The target was a hemerythrin-like domain-containing protein from Sulfurimonas, possibly a single domain of it.

Target sequence: MFFSFFSSKNQKLVKKWKSEHEEMVISAHKIIAAYSLDDKDSVRKELITLRKLALEHLMLEDIELFKLLREDKDLEENTEEKIREFRDTFRDTKSSLLDFLREYTQEDAQLDKRFFDIFSNIVSVLSKRIDFEENNLYISLEEK

Its binding site lay mostly on helices, where L55, L58, M59, I63, F66 and L98 formed a nonpolar surface among charged residues such as R51, E56, D62, K67 and R102. The binder was a helical miniprotein of 63 residues.

Starting binder sequence: MTFEELVDEAEEFAESGNDEAKEERRKELMDALEDFYLEYMNSGEYDSDDFETLFAIFKILTQ

Nothing was tested in the laboratory: all structures, and the effect assigned to each mutant, were computed. Each mutant added mutations to the binder that was the best design so far.

The first mutant combined E34Y and Y46W. On the binder's second helix, E34 had formed salt bridges with target R51 and R102 and touched L98, close to the like-charged D99. Y46, in a loop, had rested on target F66 and hydrogen-bonded to R87. The mutant was predicted to bind far worse and was dropped. Y34 lay against target R51, L55, L98 and R102 and hydrogen-bonded to the L98 backbone, while W46 only grazed F66. Binder K27 also lost its salt bridge with target E107. The larger rings may have fitted poorly, though their effects could not be separated.

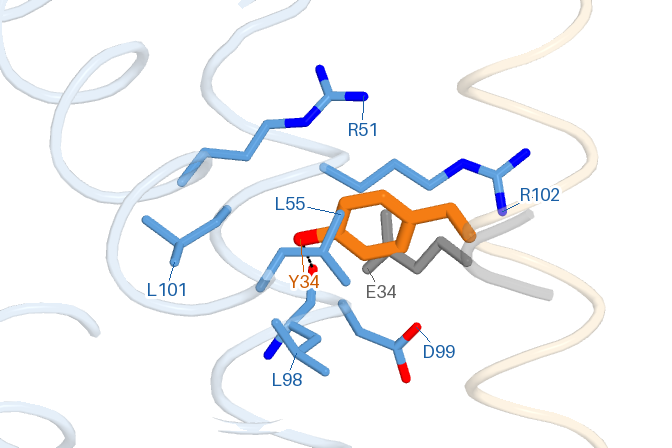
E34Y near target R51, L55, L98 and R102, with the old side chain in gray, the new one in orange and target residues in blue. The close-ups each come from a single predicted structure, whose polar contacts are dashed; the text goes by what most predictions agree on, which may be fewer bonds.

The next mutant carried D31N and M41V, both in the second helix. D31 had formed salt bridges with target R51 and R102, and M41 had touched target K94 and made a backbone hydrogen bond to R91. Taken together, the mutations appeared to favor binding in the prediction, and both were kept. N31 hydrogen-bonded to R51 and stayed against R102, while V41 retained the backbone bond and packed against both R91 and K94. Salt bridges at position 31 thus seemed dispensable, and the compact valine may have suited the nonpolar stems of these basic side chains.

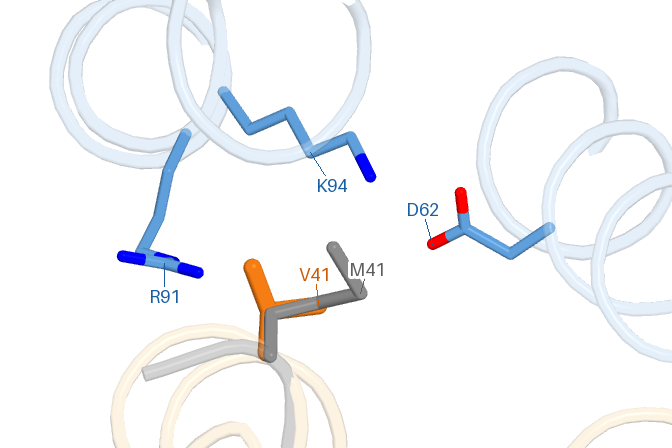
M41V with target D62, R91 and K94.

D35M was then paired with F51E. D35 had formed a salt bridge with target R102, and F51, in the third helix, had lain against target D62 and I63. Predicted affinity fell sharply relative to the best design so far. M35 found no lasting partner, E51 sat against target I63 and F66, and binder F55 lost contact with target E56 and M59. The lost salt bridge and a carboxylate placed on a nonpolar surface were both plausible causes.

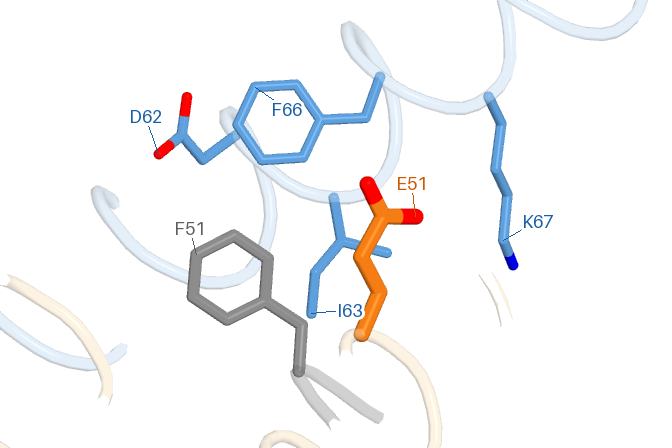
F51E with target D62, I63, F66 and K67.

In the E34A, F58Y mutant, E34 had bridged target R51 and R102 and touched L98, while F58, in the third helix, had covered target K52, L55, E56 and M59. This was computed to be a much poorer binder than the best design so far. A34 reached only L55. Y58 hydrogen-bonded to E56 and the K52 backbone but no longer packed against K52 or L55. Alanine was probably too small to replace the lost interactions, and the new hydrogen bonds may not have repaid the lost packing.

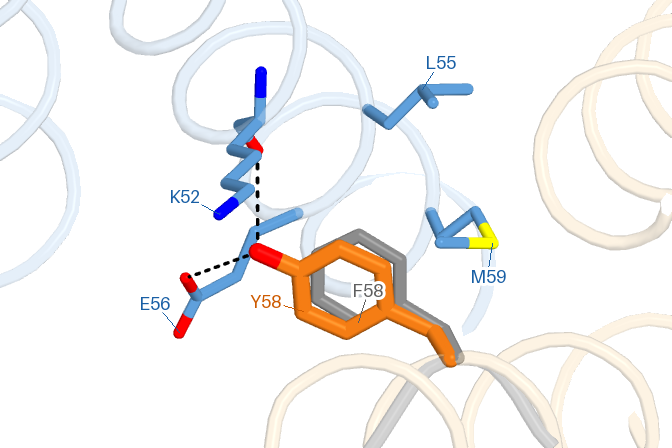
F58Y with target K52, L55, E56 and M59.

L38I and S48L followed. L38, in the second helix, had touched target K94, S95 and L98, whereas S48, early in the third, had made no persistent contact. All told, the mutant was predicted to bind more strongly, and both mutations were carried forward. I38 kept S95 and L98, and L48 reached target I63, F66 and K67. Extending the nonpolar interface with leucine was an attractive explanation, although a contribution from isoleucine could not be excluded.

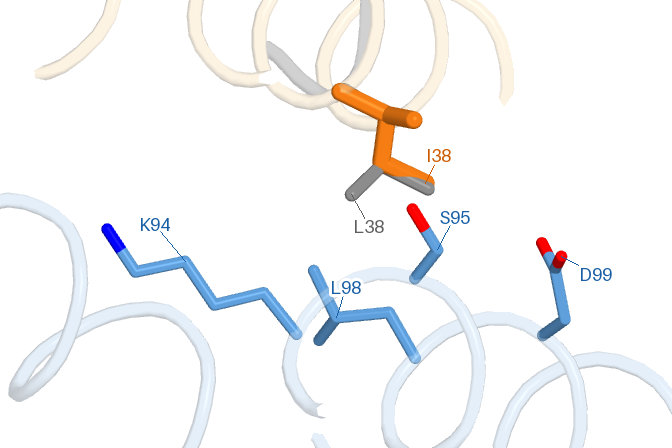
L38I with target K94, S95, L98 and D99.

Another mutant joined N42S to F58W. N42 had only brushed target R91 and S95, and F58 had rested on target L55, E56 and M59. It was predicted to bind far worse and was discarded. S42 remained marginal, and W58 touched K52 as well as the earlier partners, but binder Y37 lost its hydrogen bond to the backbone of target L58. The bulky indole may have shifted the helices, although the contacts explained little of so large a loss.

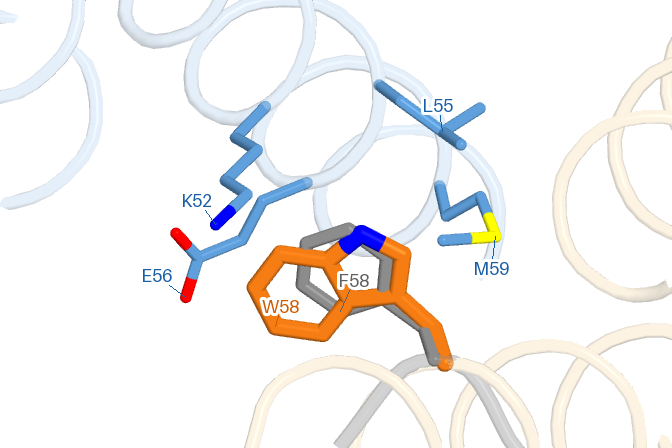
F58W with target K52, L55, E56 and M59.

Y37W was made with L48D. Y37, in the second helix, had packed against target L55, L58, M59 and L98 and hydrogen-bonded to D62 and the L58 backbone. L48 had touched target I63, F66 and K67. In the prediction, the pair strongly disfavored binding. W37 lay against M59, D62 and I63, having lost all three leucines and both hydrogen bonds. D48 lost I63 and brought negative charge near target E71. Either change could have been costly, since tryptophan lacks the tyrosine hydroxyl and aspartate is a poor match for a nonpolar patch.

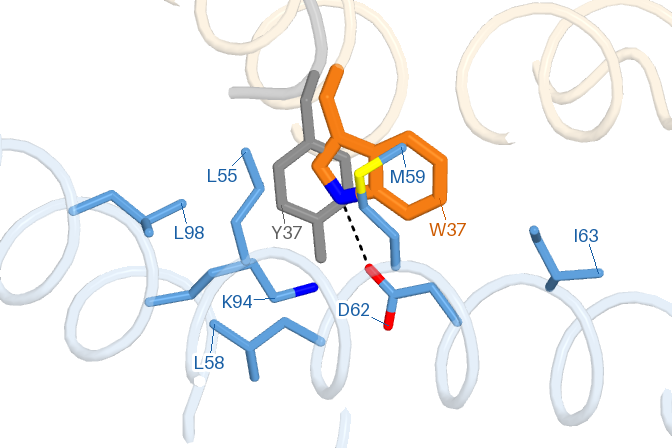
Y37W with target L55, L58, M59, D62, I63 and L98.

E34L and F51M came next. E34 had held its salt bridges to target R51 and R102 and touched L55, while F51 had contacted target D62 and I63. Computed affinity increased, and this mutant became the best design so far. L34 packed against L55, L98 and the stem of R102, and M51 against M59 and I63. Binder N31 exchanged its hydrogen bonds to target R51 and R102 for one to Q106. Medium-sized nonpolar side chains apparently fitted this surface well enough to outweigh the lost salt bridges.

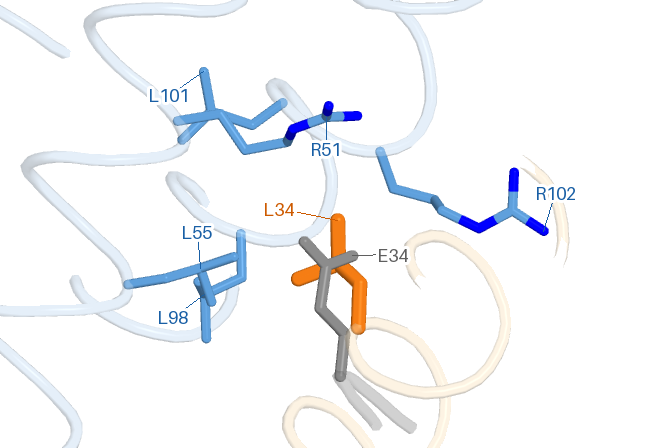
E34L with target R51, L55, L98, L101 and R102.

D8K was combined with F58H. D8, in the first helix, had lain outside the interface, and F58 had covered target K52, L55, E56 and M59. The prediction was on par with the best design so far, which was retained. K8 likewise made no lasting contact, and H58 kept all the partners of phenylalanine, suggesting that a small, more polar ring could serve there.

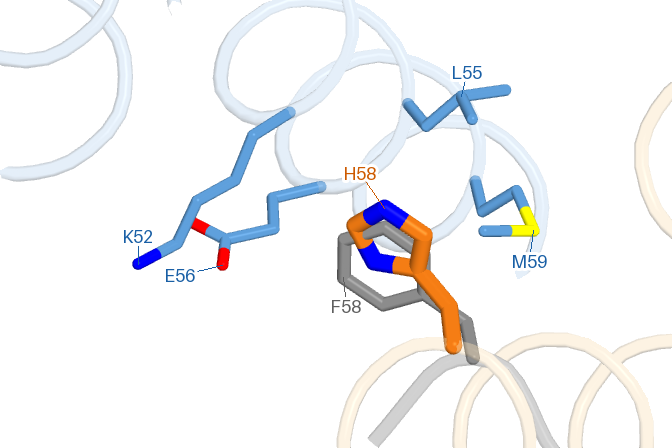
F58H with target K52, L55, E56 and M59.

The following mutant carried L33M and K59T. L33, in the second helix, had only skimmed target L55, and K59, in the third, had formed a salt bridge with target E56. Overall, it was predicted to bind no differently and was not kept. M33 lightly touched L55 and M59, while T59 left the interface. The salt bridge probably added little, as is common for exposed ion pairs.

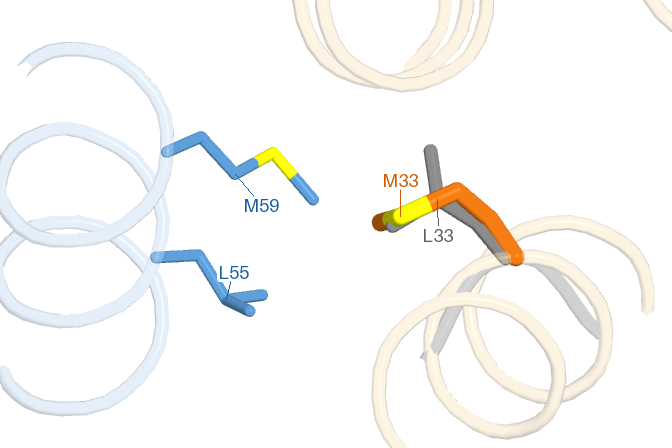
L33M with target L55 and M59.

E24R was tried with V41H. E24, in the second helix, had sat near the like-charged target E107, and V41 had touched target K94 and S95. The computed result was neither gain nor loss, and the mutant was set aside. R24 removed the like-charge pairing but found no partner. H41 packed against R91, K94 and S95 and hydrogen-bonded to S95 and the R91 backbone. Those bonds may merely have replaced bonds to water.

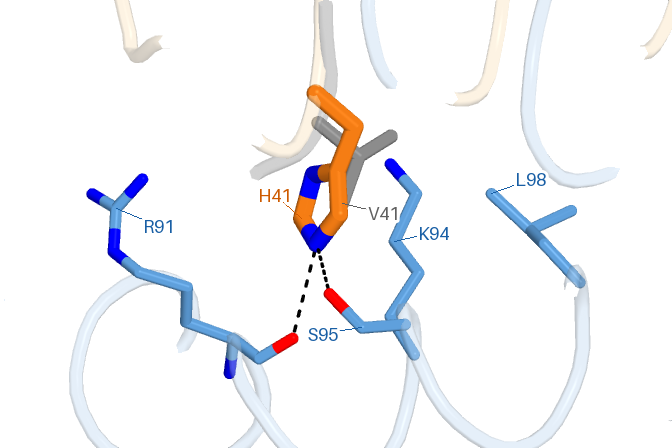
V41H with target R91, K94, S95 and L98.

V41I and M51L replaced residues that had touched target K94 and S95, and target M59 and I63, respectively. Together they appeared neutral for predicted binding and were not adopted. I41 retained only K94, while L51 contacted D62 and I63. Both positions seemed to tolerate conservative nonpolar exchanges.

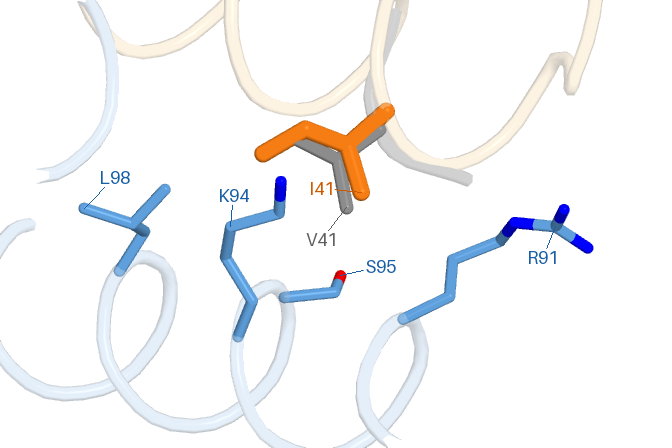
V41I with target R91, K94, S95 and L98.

L33Y was then paired with F58H. L33 had been in slight contact with target L55, and F58 had lain across target K52, L55, E56 and M59. Predicted affinity dropped far below that of the best design so far. Y33 packed against M59, which H58 no longer reached. Binder L34 lost target L98, and binder Y37 lost both its packing and its hydrogen bond with target L58. Because F58H had been tolerated earlier, the likely cause was crowding by tyrosine, alone or in combination with histidine.

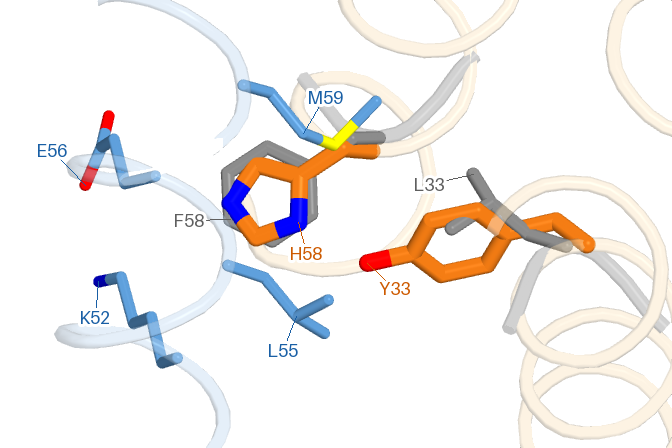
F58H and L33Y with target K52, L55, E56 and M59.

F58H was also combined with N18E. N18, in a loop, had made no persistent target contact, and F58 had the same partners as before. The mutant was computed to bind about as well as the best design so far, which stayed in place. E18 remained outside the interface, and H58 preserved the contacts with target K52, L55, E56 and M59. This supported the inference that histidine alone had not caused the preceding loss.

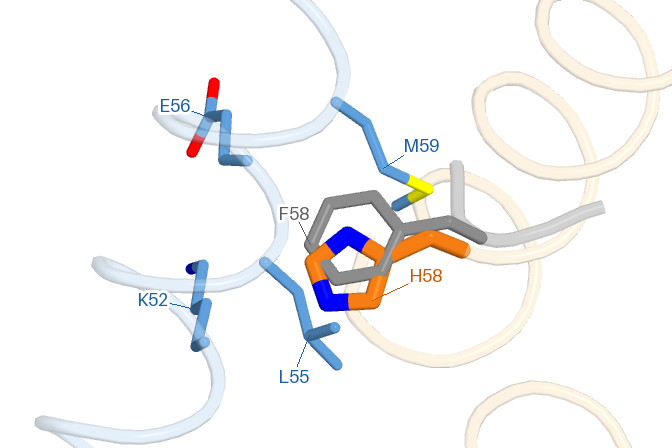
F58H with target K52, L55, E56 and M59.

V41I returned alongside M51A. V41 had rested on target K94 and S95, and M51 on target M59 and I63. In all, predicted binding was about the same, and neither mutation was kept. I41 touched R91 and K94, and A51 retained I63. Binder L33 picked up target M59, while L34 traded target L98 for R51 and Y37 lost its bond to the target L58 backbone. Position 51 apparently did not need a large side chain.

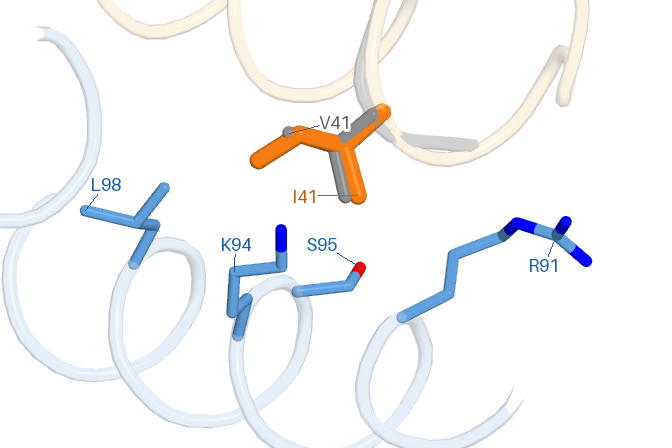
V41I with target R91, K94, S95 and L98.

N31Q was paired with L34K. N31 had touched target R102 and hydrogen-bonded to Q106, and L34 had packed against target L55, L98 and R102. The mutant was predicted to bind far worse and was rejected. Its placement on the target was too uncertain for contacts to be assigned. A lysine on the leucine patch, close to target R51 and R102, might have been repelled, but an effect of glutamine could not be ruled out.

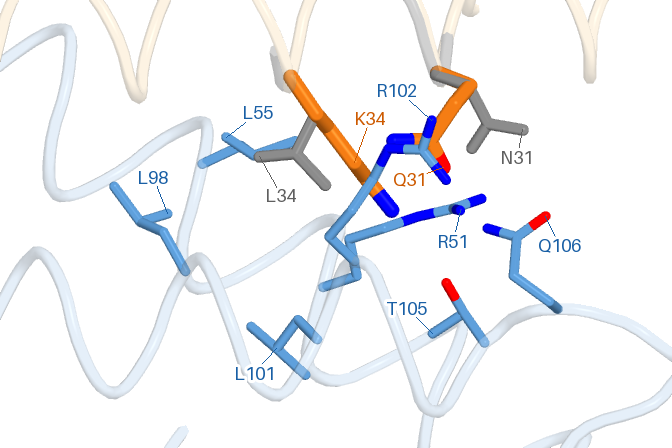
L34K and N31Q, superimposed on the earlier design's pose, with target R51, L55, L98, R102 and Q106.

The best design overall carried D31N, E34L, L38I, M41V, S48L and F51M. It was predicted to bind far better than the starting binder, with a confidently modelled interface.

Final binder sequence: MTFEELVDEAEEFAESGNDEAKEERRKELMNALLDFYIEYVNSGEYDLDDMETLFAIFKILTQ

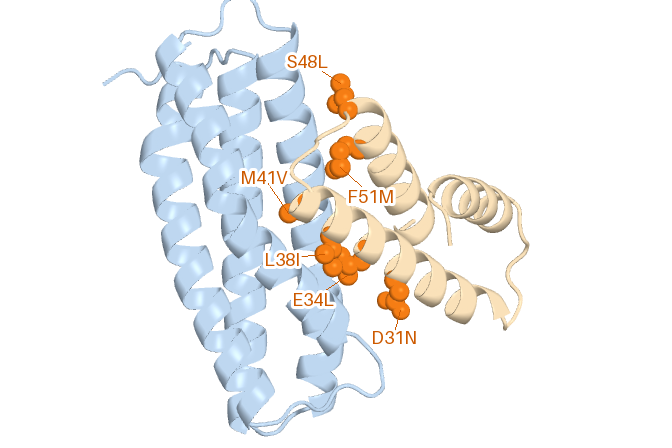
The final complex, with the target in pale blue, the binder in pale orange and side chains that differ from the start as orange spheres.

The predictions favored a binder that covered the target's nonpolar surface with closely fitting side chains, although paired mutations left individual contributions uncertain. On the second helix, this meant leucine at 34 against target L55, L98 and R102, isoleucine at 38 against L98, and tyrosine at 37 to combine packing with hydrogen bonds to target D62 and L58. On the third, it meant leucine at 48 against target I63, F66 and K67, an uncharged residue at 51, and phenylalanine or histidine at 58 over target K52, L55, E56 and M59. Binder F55, never varied, covered target M59, L60 and I63. At the edge, the favored design kept asparagine at 31 and the salt bridge from D35 to target R102, while position 41 accepted valine, isoleucine or histidine.

The predictions argued against acidic residues at binder positions 48 and 51, against lysine, alanine or tyrosine at 34, and against larger rings at 33, 37, 46 and 58, each of which occurred only in mutants computed to bind far worse. Changes in charge at the periphery brought no predicted gain.